A binder for this site must cover exposed leucine, valine and phenylalanine side chains while accommodating the charged and polar groups around them. The target is a ribbon-helix-helix domain-containing protein from Thalassobaculum, and the binder is a helical miniprotein of 93 residues. All structures and binding effects here are computed predictions, not experimental findings.

Target sequence: MQEADLNSDGKNRHRLRRNVTIGERRTSVSLEGHVWLGLSDVCQREAIDIDALCTEVDRRRVRSSMSSALRVFLLLYFRGLAEAIGNHHAAGRPDGAGHLAMALDVFSAGEQLREAA

Starting binder: MSRRERIERMVDELLEEYAPKIRRVGGRNSPEFRRLMRRLLLAFLEGSSEADEAWAELFEAVIRDAPELIPVFAEIQYEADELLRELEAEERR

Computed backbone of the complex, before any changes:
């Protein structure tokens, strides 16, 4: 049984393609709706644009696809954010966390370990 | 064998390969993680729009209940990229 078509914006959400600048290259990235929502959330929190975010993930990506890399990055970012919020309440440390930088570092370390294997 | 059956076999073999690590790392969260991961991998390899919902459900469960499984998720996603490349190469032959 198929669900009734979610026709209003479903077509656009499933095939949202954006041209982004990664490094000096203009490239097309096609992502599912919840991945785009997560990336938007990161961009708002970190006050950076989507080109910059995707560029930072791509710079650390080794063999994973961009889609897989962004999914892993999102998990690491929001995991780190959740830990920082907990530590902030306990330690009173509001800002020096560098949530983006930490998530990118953990992502990069994981990419390097898989490459060495 | 149908394309779906082949994808199911690939996914089940991948998850069986990781079963010891999922159990060791995930503990009591291992059965739910494996079920959610299976749903995501099937949708990913089939190219199904269900991948979006599967991702959202897995994301919430991991962040809420089992963040220690994030490195295991990353390993499995890497292997899934390779399986997709293999599947696409077979279909071009």
């Amino acid at each position: 049984m198929q669900e009734a078509d979610l026709n209003s914006d479903g077509k656009n959400r499933h095939r949202l393609r954006r041209n982004v600048t990664i490094g000096e290259r203009r490239t097309s990235v096609s992502l599912e709706g919840h991945v785009w929502l997560g990336l938007s959330d990161v961009c708002q929190r970190e006050a950076i644009d989507i080109d910059a975010l995707c560029t930072e993930v791509d710079r650390r990506r080794v063999r994973s696809s961009m889609s897989s890399a962004l999914r892993v990055f999102l998990l690491l970012y929001f995991r780190g954010l959740a830990e920082a919020i907990g530590n902030h309440h306990a330690a009173g440390r509001p800002d020096g966390a560098g949530h983006l930088a930490m998530a990118l570092d953990v992502f990069s370390a994981g990419e390097q370990l898989r490459e060495a294997a | 064998m149908s394309r779906r059956e082949r994808i199911e076999r690939m996914v089940d073999e991948l998850l069986e390969e990781y079963a010891p690590k999922i159990r060791r790392v995930g503990g009591r969260n291992s059965p739910e993680f494996r079920r959610l991961m299976r749903r995501l991998l099937l949708a990913f390899l089939e190219g199904s729009s269900e991948a979006d919902e599967a991702w959202a459900e897995l994301f919430e469960a991991v962040i809420r209940d089992a963040p220690e499984l994030i490195p295991v998720f990353a390993e499995i996603q890497y292997e899934a990229d390779e399986l997709l490349r293999e599947l696409e190469a077979e279909e071009r032959r």

Each variant is made from the parent, the best design so far, and replaces it only if predicted to be better. Mutations are always in the binder.

Problem: D81, on helix 4, hydrogen-bonds to target S65 and S68. Is D81P expected to increase affinity?

Solution: No; a large decrease is expected, and the variant cannot be reliably placed on the target. Proline cannot make those bonds and probably distorts the helix.

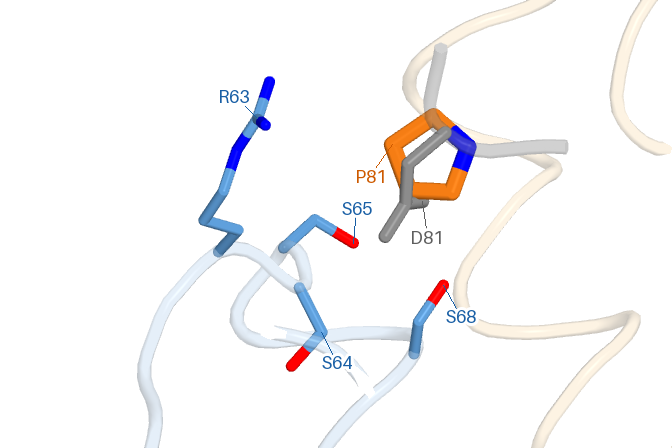
D81P overlaid on the parent's pose near target S65 and S68, with the old side chain gray, the new one orange and target residues blue. Here and below, any dashes link polar atoms that lie close in one sampled model; the description keeps to bonds found in a majority of the models.

Problem: F59, on helix 3, lies against target L74, L75 and F78. Up, down, or flat: binding after F59I?

Solution: Far down, by prediction, with no dependable bound structure. Short, branched isoleucine likely cannot span this hydrophobic patch as the ring does.

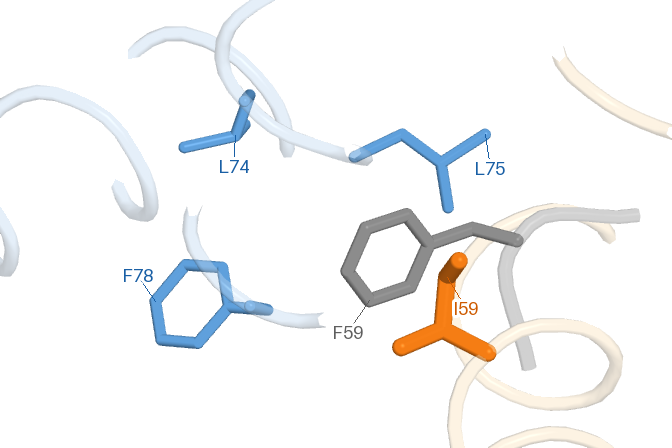
F59I beside target L74, L75 and F78.

Problem: W55, on helix 3, touches target H34, V35, R71 and L75. Would W55F be an upgrade for binding?

Solution: No, a predicted downgrade. F55 keeps only target V35 and R71, and binder V62 loses target L75. The smaller ring seems to underfill the space.

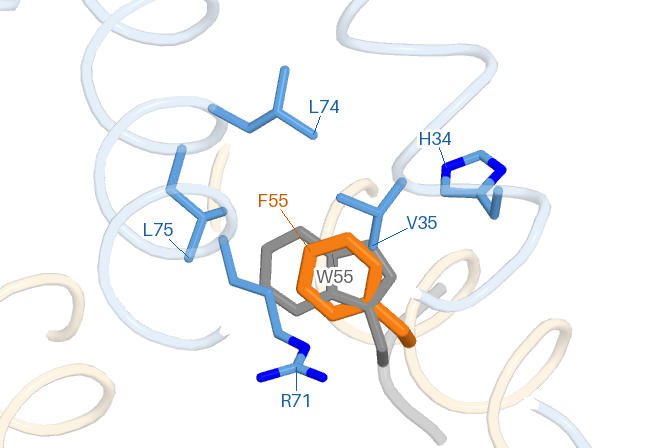
W55F among target H34, V35, R71 and L75.

Problem: R4, on helix 1, has no lasting target contact. Does binding survive R4A together with W55F at the interface?

Solution: It is predicted to weaken. F55 touches only target V35, and binder S49 and V62 lose contacts. Since W55F alone is unfavorable, it is the likely cause.

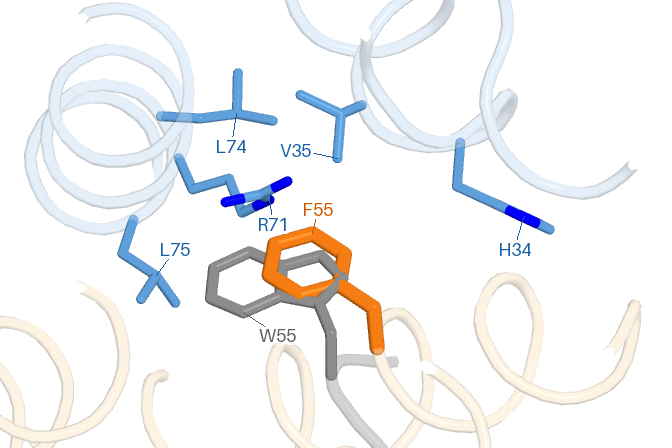
W55F with target H34, V35, R71 and L75.

Problem: F59 covers the hydrophobic patch, while E82, on helix 4, has no regular target partner. Is F59L with E82D expected to increase affinity?

Solution: No; a large decrease is expected. L59 reaches only target L75, which binder V62 and I63 no longer touch. Losing the ring probably matters, as with F59I, though E82D may contribute.

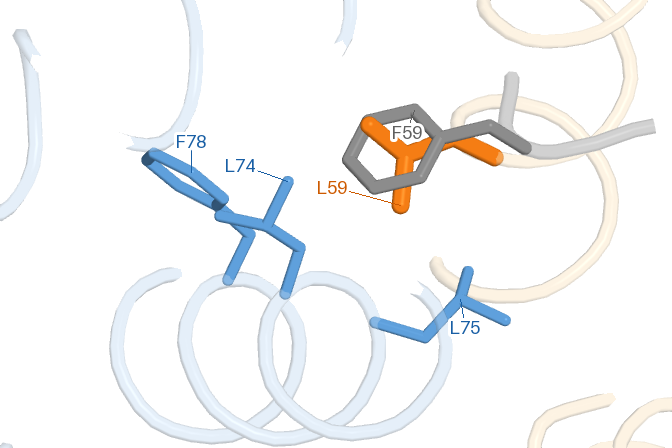
F59L facing target L74, L75 and F78.

Problem: Q77, on helix 4, rests against target S68 and R71. Up, down, or flat after Q77H?

Solution: Predicted binding is about flat, so the parent stays. H77 keeps both contacts and hydrogen-bonds to target R71, but lost packing at binder W55, F59 and V62 may offset this.

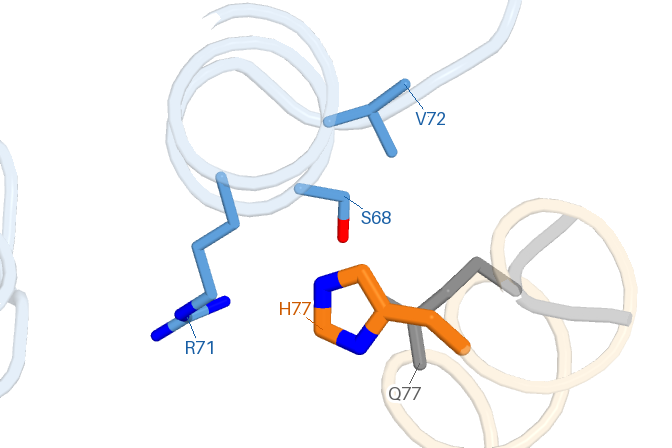
Q77H near target S68, R71 and V72.

Problem: D52, on helix 3, touches target E32 and hydrogen-bonds to the target's G33 and H34 backbone and H34 side chain. Would D52E be an upgrade?

Solution: No, a modelled downgrade. E52 keeps the bond to target G33 but bonds to H34 only through its own backbone. The extra methylene apparently pushes the carboxylate out of register.

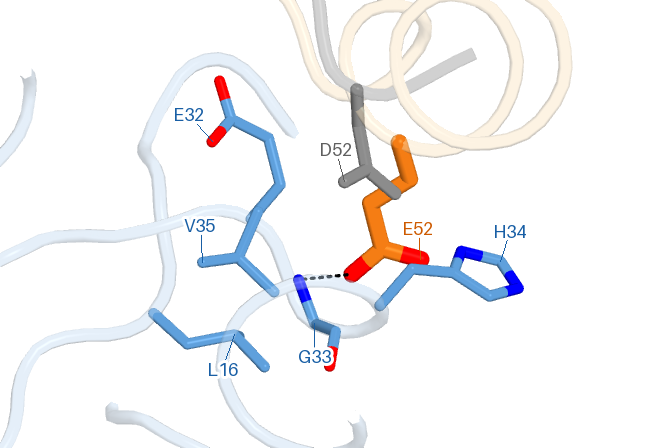
D52E beside target E32, G33 and H34.

Problem: G47, in the loop before helix 3, makes no persistent target contact. Does binding survive G47D intact?

Solution: Yes, and it is predicted to improve. D47 forms a salt bridge with target R15, and binder A51 now meets target E32. The new charge pair plausibly extends the interface. This variant becomes the parent.

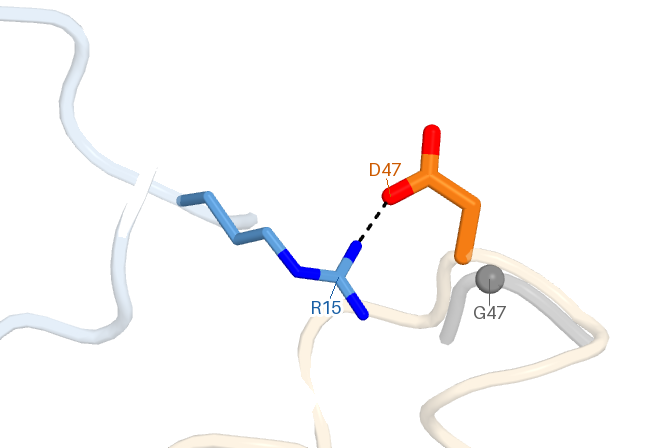
G47D with target R15.

Problem: In this parent, W55 still touches target H34, V35, R71 and L75. Is W55F expected to increase affinity here?

Solution: No; a decrease is expected. F55 again misses target H34 and L75, suggesting that the salt bridge does not relax the preference for a larger ring.

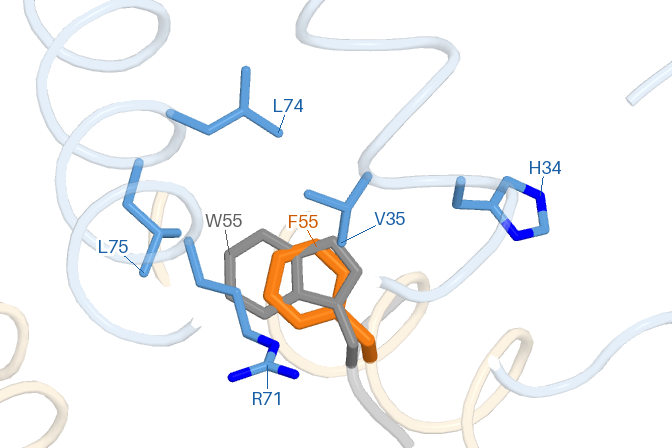
W55F near target H34, V35, R71 and L75.

Problem: A51, on helix 3, sits against target E32. Up, down, or flat after A51K?

Solution: Predicted binding goes sharply down, and no trustworthy complex emerges. Despite the nearby negative charge, lysine may be too bulky, or be repelled by target R15.

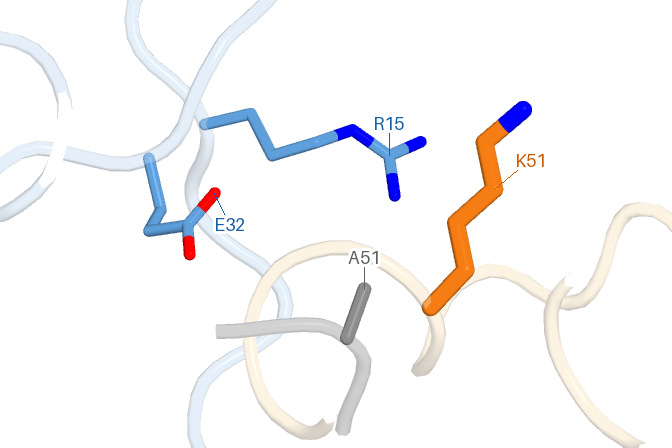
A51K near target R15 and E32.

Problem: W55 contacts target V35 and L75, among others, and P67, on helix 4, touches target R79. Suppose W55E and P67Q are swapped in. Is that an upgrade?

Solution: No, a severe predicted downgrade, leaving the binding mode uncertain. A carboxylate against nonpolar side chains is probably costly, but the two effects cannot be separated.

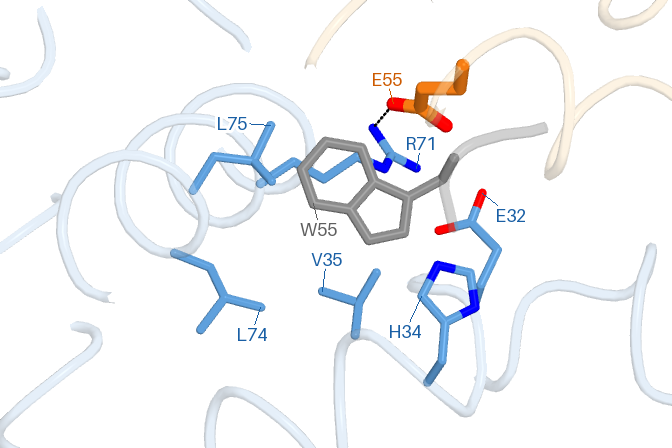
W55E among target H34, V35, R71 and L75.

Problem: On helix 4, I70 touches target L75, L76 and R79, and A74 touches target V72. Does binding survive I70P with A74I?

Solution: No, it weakens greatly in the model. P70 retains only target L75; I74 still meets target V72, but binder F73 loses it. Proline may disturb the helix, or isoleucine may crowd its neighbor.

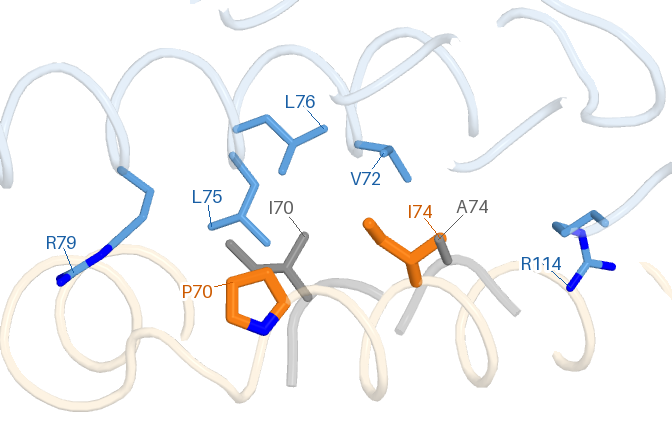
I70P and A74I facing target V72, L75, L76 and R79.

Problem: W55 and I70 both lean on target L75. Is W55D with I70M expected to increase affinity?

Solution: No; a large decrease is expected, without a credible bound arrangement. Trading the indole for a small acid is the likelier cause, although neither mutation is tested alone.

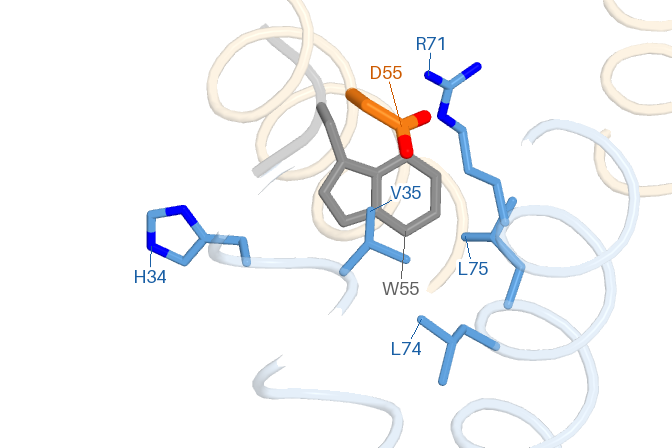
W55D overlaid on the parent's pose near target H34, V35, R71 and L75.

Problem: On helix 4, E75 touches target R114, and D81 bonds to target S65 and S68. Up, down, or flat after E75A with D81G?

Solution: Far down in predicted binding, with the binder's placement unresolved. Glycine removes the bonding side chain and may loosen the helix; E75A could add to the loss.

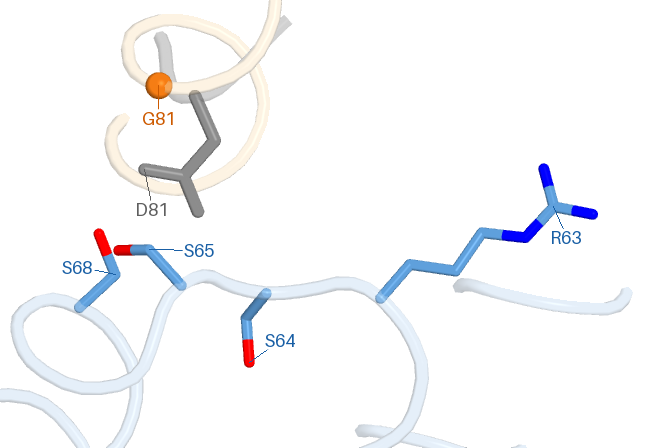
D81G overlaid on the parent's pose near target S65 and S68.

Problem: F44, on helix 2, only grazes target R15 and R71, while S49, at the start of helix 3, touches target H14. Would F44L with S49P be an upgrade?

Solution: Yes, a predicted upgrade, and both mutations join the parent. L44 settles against target R71, and P49 keeps the contact with target H14. Leucine may fit better, and proline may steady the first helical turn; either or both could be responsible.

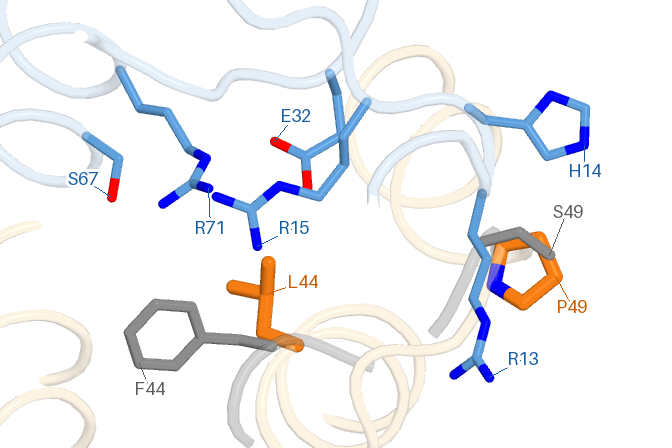
F44L and S49P near target H14, R15 and R71.

Problem: S48, in the loop before helix 3, has no consistent target contact. Does binding survive S48T intact?

Solution: Yes, it is predicted to stay about the same, so the parent is kept. The T48 backbone hydrogen-bonds to target H14, and the binder's I63 backbone to target R79. The contacts do not explain why these bonds bring no clear gain.

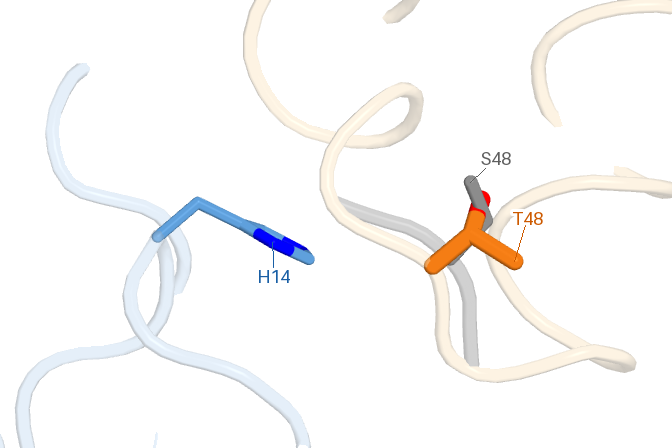
S48T next to target H14.

Problem: W55 now also reaches target L74, and Q77 hydrogen-bonds to target R71 and the S68 backbone. Is W55F with Q77L expected to increase affinity?

Solution: No; a large decrease is expected. F55 loses target H34 and L75, while L77 gives up the hydrogen bonds and touches target V72. Losing those bonds may compound the familiar cost of W55F.

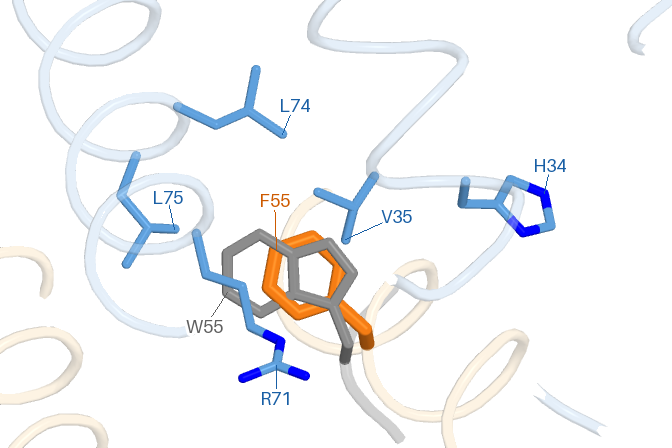
W55F beside target H34, V35, R71, L74 and L75.

Problem: I70 contacts target L75, L76 and R79, and binder F73, one turn along, contacts target R71, V72 and L75. Up, down, or flat after I70L with F73M?

Solution: Predicted binding falls steeply, and no convincing complex forms. Both replacements are hydrophobic, so shape probably matters at one or both positions.

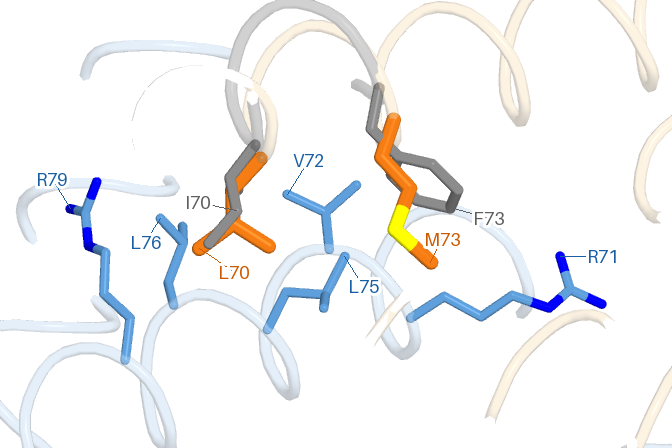
I70L and F73M overlaid on the parent's pose near target V72, L75 and L76.

Problem: L40, on helix 2, has no sustained target contact. Suppose L40Y is swapped in. Would that be an upgrade?

Solution: No, the prediction is more of a wash, and the parent stays. Y40 hydrogen-bonds to target E32 and R71, but binder A51 and L44, respectively, lose those partners. The tyrosine seems to trade one set of contacts for another.

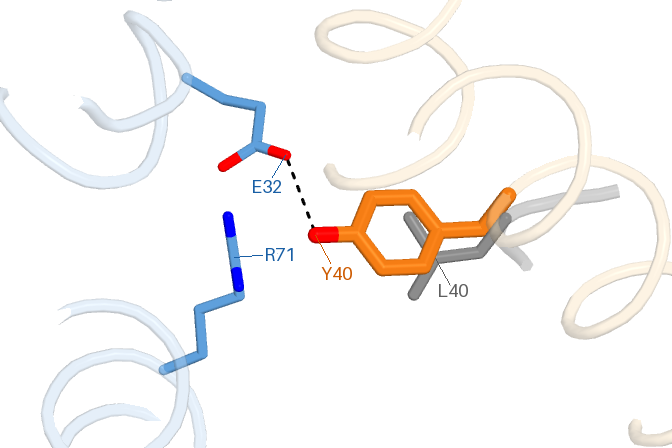
L40Y near target E32 and R71.

The best design overall carries F44L, G47D and S49P. It is predicted to bind far better than the starting binder, and its interface is modelled with confidence.

Final binder: MSRRERIERMVDELLEEYAPKIRRVGGRNSPEFRRLMRRLLLALLEDSPEADEAWAELFEAVIRDAPELIPVFAEIQYEADELLRELEAEERR

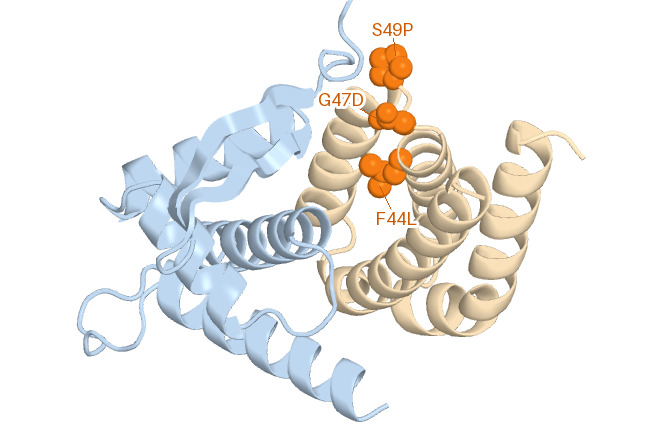
The whole final complex, with the target pale blue, the binder pale orange and the side chains from F44L, G47D and S49P as orange spheres.

The predictions favor a closely fitted hydrophobic core around target L75. On the binder, that means tryptophan at 55 and phenylalanine at 59, supported by V62, I63, I70 and F73. At the edges, they favor aspartates: D52 bonding to target G33 and H34, D81 bonding to target S65 and S68, and D47 pairing with target R15. Binder L44 and P49 are favored as a pair, position 51 suits a small alanine, and position 77 accepts polar glutamine or histidine.

The predictions argue against shrinking the binder's aromatic side chains at 55 and 59, lengthening the acid at 52, or placing lysine at 51 or proline at 81. Acids at 55 and replacements at 70 and 73 also fare poorly, though they appear only alongside other mutations. Extra hydrogen bonds at the rim do not by themselves guarantee a predicted gain, especially where existing packing is lost.